# Editing a minibinder against a bacterial antitoxin

Target, a bacterial antitoxin: MTTTNVTELRKNLFNTIDSVIKFNETVQVVTKNGNAILLSEEDYNALLETVYLMSQPGLVSKIKEGEKEKTSEMSEFNPNEEW

Starting minibinder: SRKKSRLSIYAAILRRILPVDSKPAEDALEAFEKAAKSSSDSFSLSSLIREFREKLSPGKARIGKAATDVIRMLLRIAAQ

Predicted structure:
Amino acid sequence: MTTTNVTELRKNLFNTIDSVIKFNETVQVVTKNGNAILLSEEDYNALLETVYLMSQPGLVSKIKEGEKEKTSEMSEFNPNEEW
Amino acid sequence: SRKKSRLSIYAAILRRILPVDSKPAEDALEAFEKAAKSSSDSFSLSSLIREFREKLSPGKARIGKAATDVIRMLLRIAAQ
């Protein structure tokens, strides 16, 4: 994450925005009244989707179960199983 | 758009639950991740997840029951 101030941001506005969009760079803008964050629309939407998925009943707990499954507990994937 | 964001998060979830030593699972996930990077507006998320599921075909991948349930839940969510 890159840190800047309002004066430097104004001086480099186009290049800063371009870097945020092209490289998903996160920029912190420090001011005497508080800080702001510049992030790409892609990263912003990723945060929103994460929040949405965390609200889905049972999803997070099932992901945690899946992370702990051992190879010995796995079986051949059966496409004929009900989905 | 939220489509692109969903692809990156779904790829991250799939990578966490797939067996680390499965060539077919790794190949399916790499294809999913590549599609997520190269496409923004023309992909259906549900179609991409279905294609991923098909790459796990019998005899090619071994997968846990909870991981299968996660894929099923993601597909259902993506169809909304």

All structures and effects on binding described here were computed predictions, not measurements.

## Helix 3, its loop and the start of helix 1

The first mutant, L56M+A61L, was predicted to bind the target about as well as the starting design. In the binder's helix 3, M56 lay against target F77, as the leucine had. In the following loop, L61 kept the backbone hydrogen bond to F77 and added packing against it. Backbone pairing can survive a change of side chain, which may explain the tolerance, but the edits together brought no gain. The starting design remained the current lead.

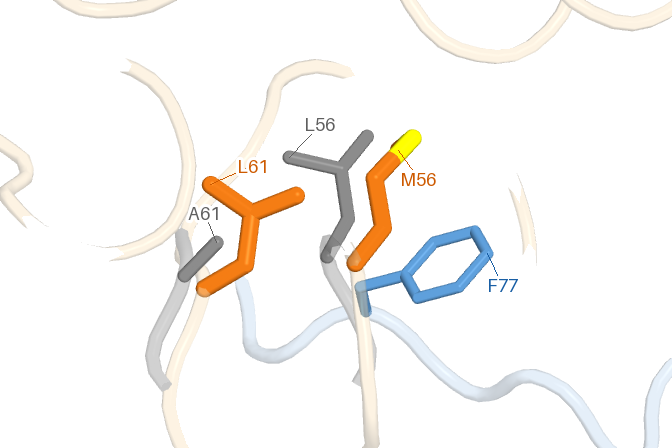
L56M+A61L beside target F77, with old side chains in gray, new ones in orange and target residues in blue. The close-ups each come from a single predicted structure, whose polar contacts are dashed; a bond that most other predictions lack is treated as absent in the text.

With R2K applied, predicted binding was essentially maintained. The arginine in helix 1 had only grazed target N45, whereas the lysine settled against it. Elsewhere, binder S57 met target P79 and binder M73 left target G58. The edit conserved the positive charge, consistent with its neutral outcome, and was not kept.

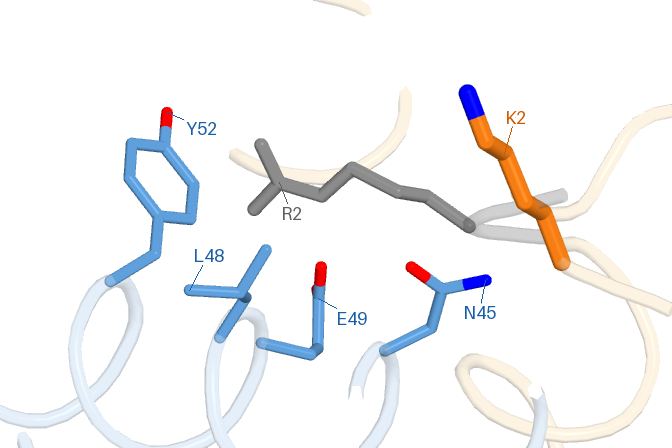
R2K with target N45, L48, E49 and Y52.

The computed outcome of S8R+R53M was a more stable complex. In helix 1, S8 had lacked a steady partner, but R8 formed salt bridges with target E42 and D43. In helix 3, M53 kept the arginine's packing against target F77 and W83 and added P79. Binder T68 also reached F77, while binder Y10 lost its hydrogen bond to target E49 and binder I71 left W83.

Both edits made chemical sense: a long cation faced neighboring acids, and a flexible nonpolar chain faced aromatic rings and a proline. Since they arrived together, neither could be given the credit alone. This mutant became the current lead.

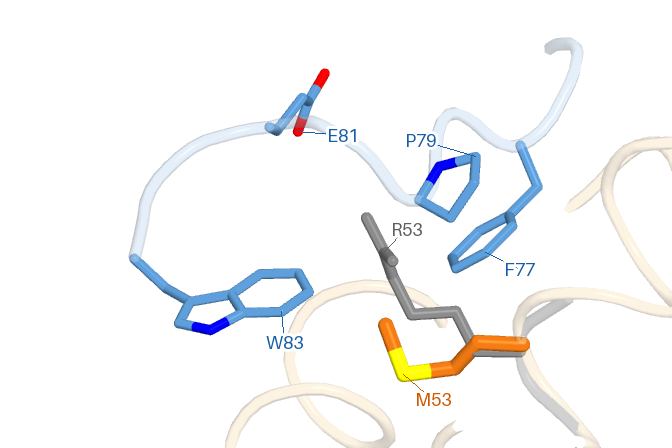
R53M with target F77, P79, E81 and W83.

R6L+R8F left the design a weaker predicted binder. L6 still touched target E49 and reached L53, but could not replace the arginine's salt bridge to E49. F8 gave up the bridges to target E42 and D43 and found no lasting partner. Binder S5 also lost its hydrogen bond to the E42 backbone, although binder R2 picked up a bridge to E49. Nonpolar side chains probably suited this acidic surface poorly, and both arginines were retained.

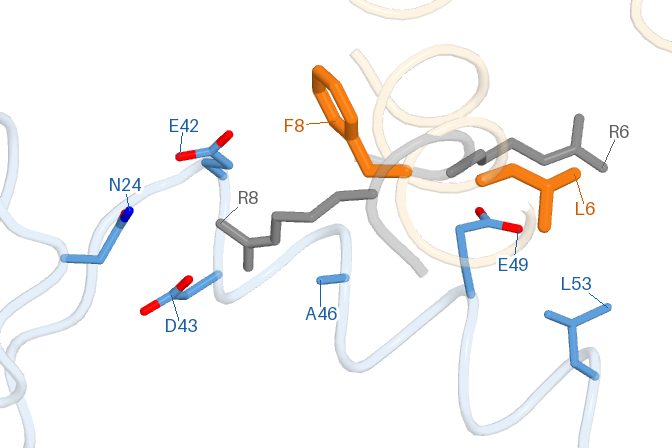
R6L+R8F with target E42, D43, A46, E49 and L53.

## Around target L59 and F77

Given L74N, the binder was expected to bind worse. L74 in helix 4 had rested against target L59, which the asparagine hardly reached, and binder S5 again lost its hydrogen bond. A shorter, polar amide was probably a poor substitute in a contact between leucines. The edit was dropped.

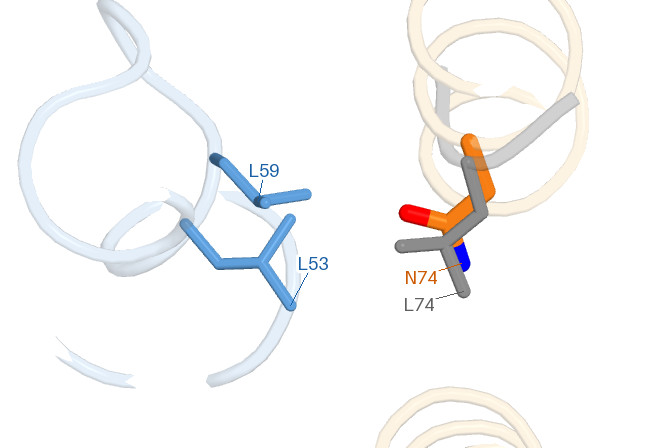
L74N with target L53 and L59.

With S57N in place, modelled binding stayed about level. The asparagine in helix 3 preserved the serine's contact with target P79 and added a hydrogen bond to the backbone of target F77. Polar groups must give up bonds to water to bond with each other, which may be why the addition brought no benefit. The current lead kept S57.

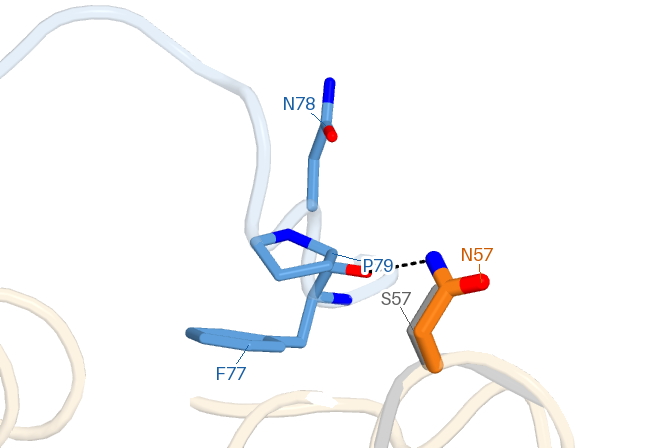
S57N with target F77, N78 and P79.

The predicted effect of L56I was to destabilize the complex. Both side chains leaned on target F77, so the contacts did not explain the loss. Isoleucine branches closer to the backbone than leucine or the methionine tolerated earlier, and may have fitted this helical position less comfortably. L56 stayed.

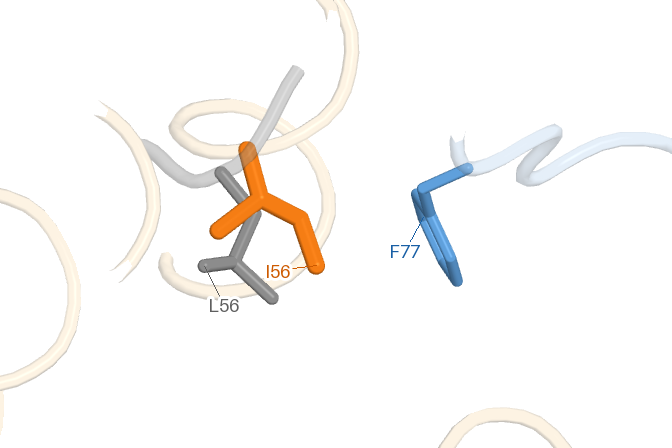
L56I beside target F77.

## Helix 1 along the target's helices

S5N made the design a weaker binder in the prediction. S5 had hydrogen-bonded to the backbone of target E42 and nestled against N45 and A46, but N5 kept only the A46 contact. Among other shifts, binder R8 lost its salt bridge to target D43. Serine's short hydroxyl seemed to suit a close approach that the larger amide could not reproduce. The edit was discarded.

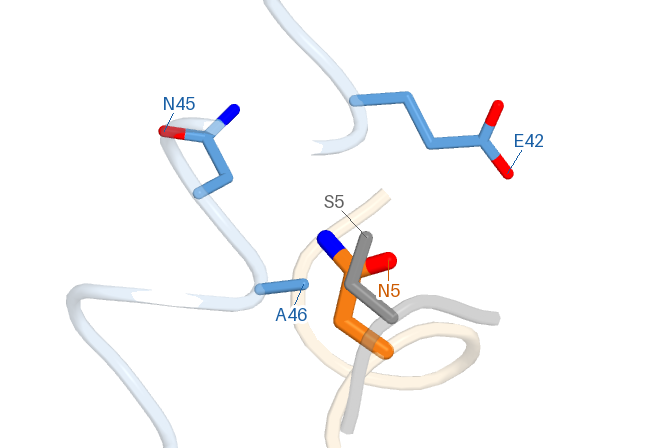
S5N with target E42, N45 and A46.

A binder carrying Y10L was predicted to bind less well. The tyrosine had spanned target E49 and L53, while the leucine reached only L53. Binder R2, R6 and I9 gained packing nearby, and binder I77 lost target Y52. The aromatic ring probably covered this surface in a way those rearrangements could not replace, and Y10 was retained.

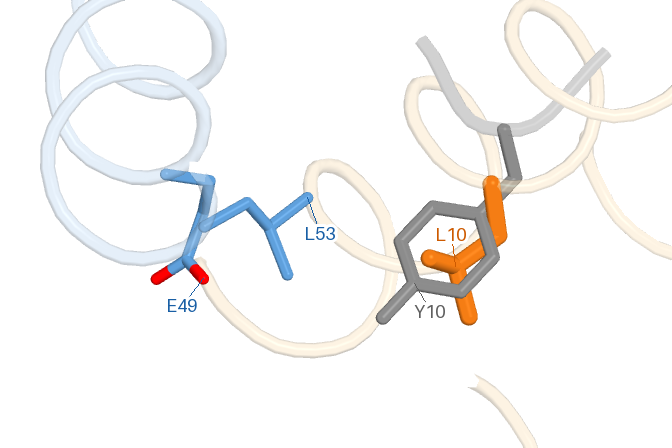
Y10L with target E49 and L53.

With R16Y+L74I applied, computed binding was reduced. Y16 in helix 1 touched target I63 and E67 but lacked the arginine's salt bridge to E67. In helix 4, I74 only brushed target L59, and neighboring binder M73 lost target G58. The missing charge, the looser packing or both could have been responsible. Neither edit was carried forward.

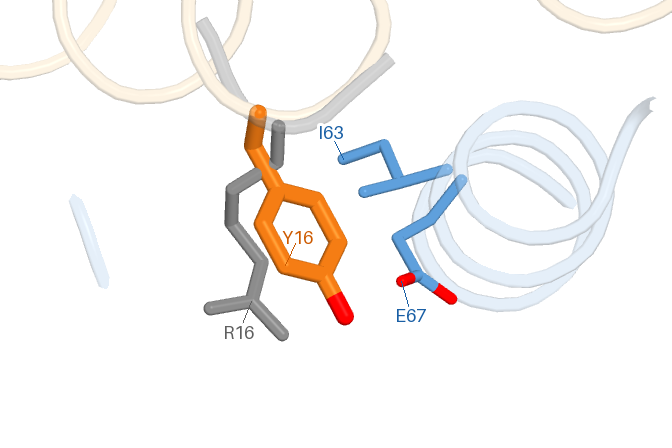
R16Y with target I63 and E67.

## The loop beside target M74

R62K left the predicted stability of the complex about unchanged. The lysine lost the arginine's hydrogen bond to the backbone of target M74, but stayed against M74 and S75 and extended to E76. A positive side chain near that acid may have offset the lost bond. The current lead kept R62.

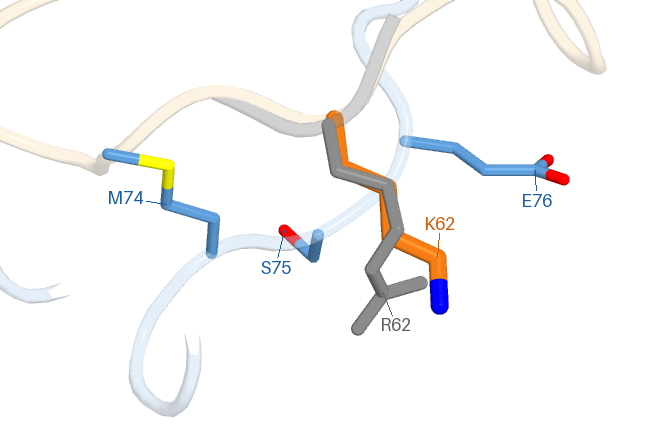
R62K with target M74, S75 and E76.

## The middle of helix 1

R8A+I13W yielded a weaker predicted binder. I13 had contacted target I63, and the tryptophan spread across L53, M54 and L59 as well. A8, however, had no stable contact to replace the salt bridges to target E42 and D43. This echoed the earlier mutant that removed R8, although a poor fit of the bulky tryptophan could not be excluded. Both edits were dropped.

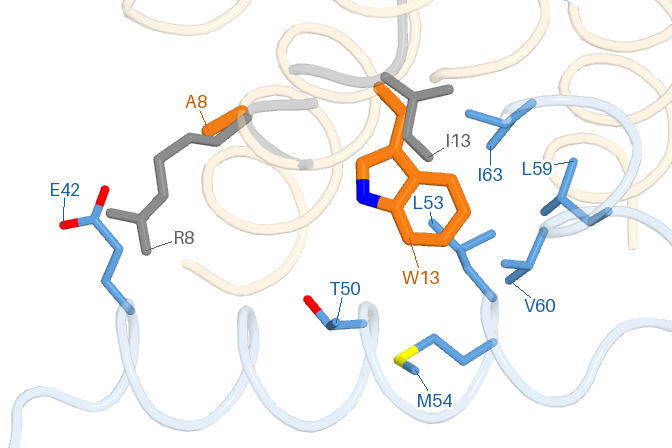
R8A+I13W with target E42, L53, M54, L59 and I63.

Given I9V, the binder was predicted to bind the target better. Valine sat against target A46 and E49 just as isoleucine had, so the contacts offered no explanation. Being one carbon smaller, it may have fitted more easily between the helices. This mutant became the current lead, carrying S8R+I9V+R53M.

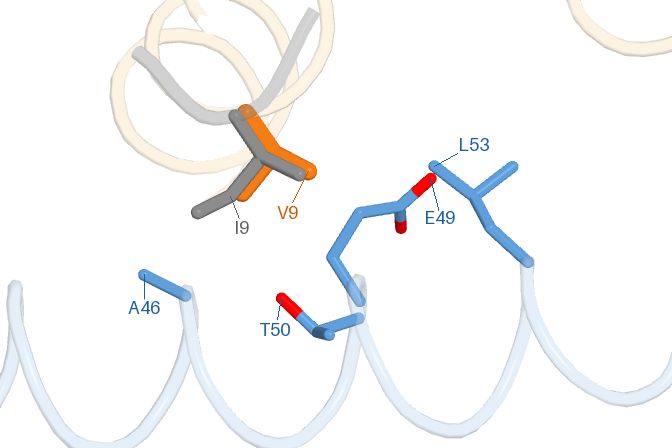
I9V with target A46, E49, T50 and L53.

## Where helices 3 and 4 meet the loop

With A66S applied, expected binding was roughly maintained. The serine in helix 4 added a hydrogen bond to target E65 and kept the backbone bond to E69, but lost the alanine's packing against target K62 and E69. In the loop, contact with target E76 passed from binder K60 to the backbone of binder G59. Gains and losses apparently balanced, and the edit was not kept.

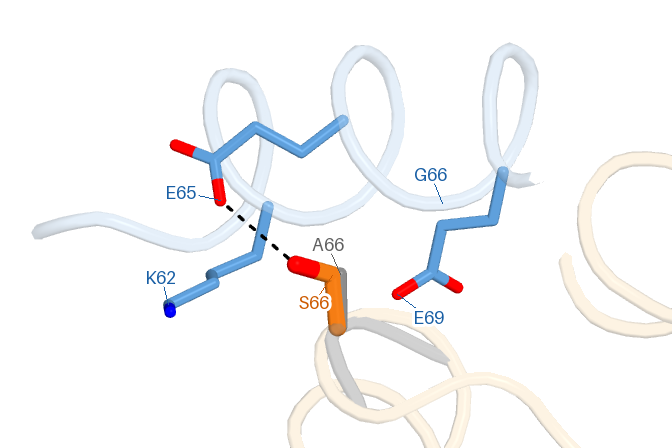
A66S with target K62, E65, G66 and E69.

The modelled outcome of P58K was a more stable complex. Neither the proline in the current lead nor the new lysine held a steady contact with the target, leaving the gain unexplained by contacts. Replacing proline, which lacks a backbone amide hydrogen, may have eased the end of helix 3. The added charge might also have attracted the acidic target from a distance. This mutant became the current lead.

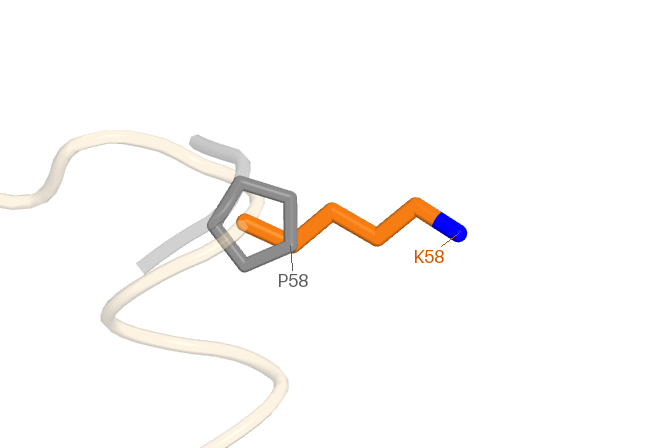
P58K, with no target residue near enough to be drawn.

## Contacts with target E42, L59 and M74

S5N, now made in the updated lead, again left a weaker predicted binder. This time the asparagine lay against target E42 and N45 and lost A46. The packing differed between the two S5N mutants, but both lacked the hydrogen bond to the E42 backbone, strengthening the inference that serine's bond or small size mattered. S5 stayed.

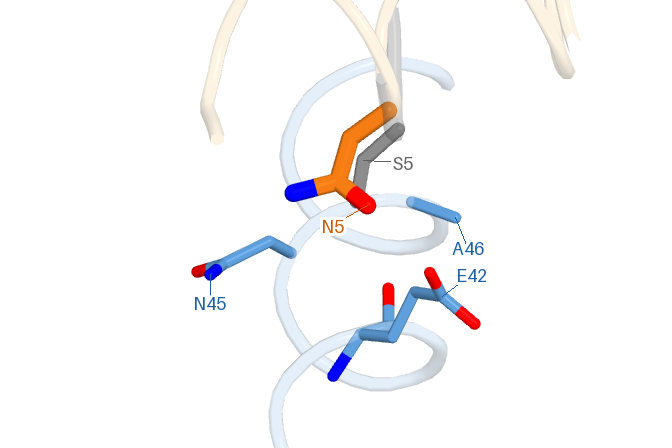
S5N beside target E42, N45 and A46.

Given P19D+L74S, the binder was expected to bind worse. D19, in the loop after helix 1, kept the proline's contact with target M74, whereas S74 in helix 4 lost hold of target L59. Binder Y10 regained its hydrogen bond to target E49 and binder I77 touched target Y52, without rescuing the mutant. Earlier edits at binder position 74 made the missing leucine the likelier cause, though placing an aspartate near an acidic target may also have hurt. Neither edit was kept.

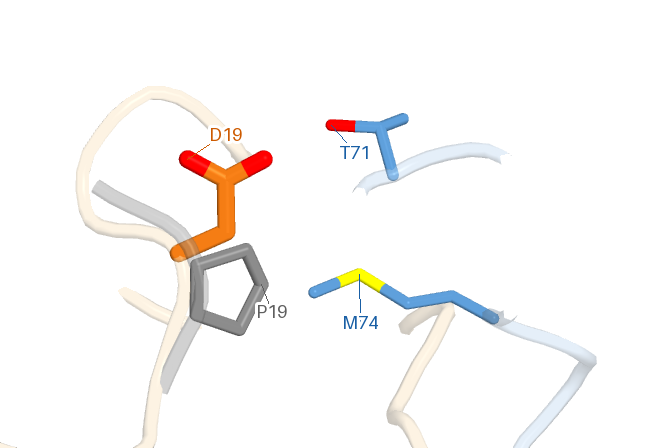
P19D with target T71 and M74.

## The whole interface

The best design carried S8R+I9V+R53M+P58K and was predicted to bind far better than the starting design, with a confidently modelled interface.

Final minibinder: SRKKSRLRVYAAILRRILPVDSKPAEDALEAFEKAAKSSSDSFSLSSLIREFMEKLSKGKARIGKAATDVIRMLLRIAAQ

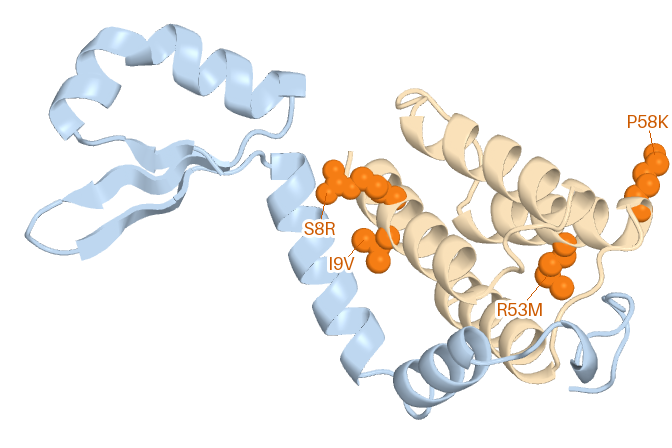
The final complex, with the target in pale blue, the binder in pale orange and side chains that differ from the start as orange spheres.

Along binder helix 1, the predictions favored positive side chains facing the target's acids: R6 at E49, R8 at E42 and D43, and R16 at E67. Mutants that removed these arginines fared worse, though each carried two edits. The same helix did best with a small hydroxyl at position 5, a compact valine at 9 and an aromatic ring at 10.

In binder helix 4, the predictions favored leucine at 74 against target L59. Around target F77 and P79, the best design used nonpolar M53 and L56, while its loop residues A61 and I63 paired with the target backbone. Lysine was preferred to proline at binder position 58, and the edits tried at 2, 57, 61, 62 and 66 made little difference.

The predictions argued against asparagine at binder position 5, leucine at 10, isoleucine at 56 and polar residues at 74. An extra hydrogen bond or broader packing was no guarantee of improvement. They favored keeping the salt bridges and matching each nonpolar side chain to the space available.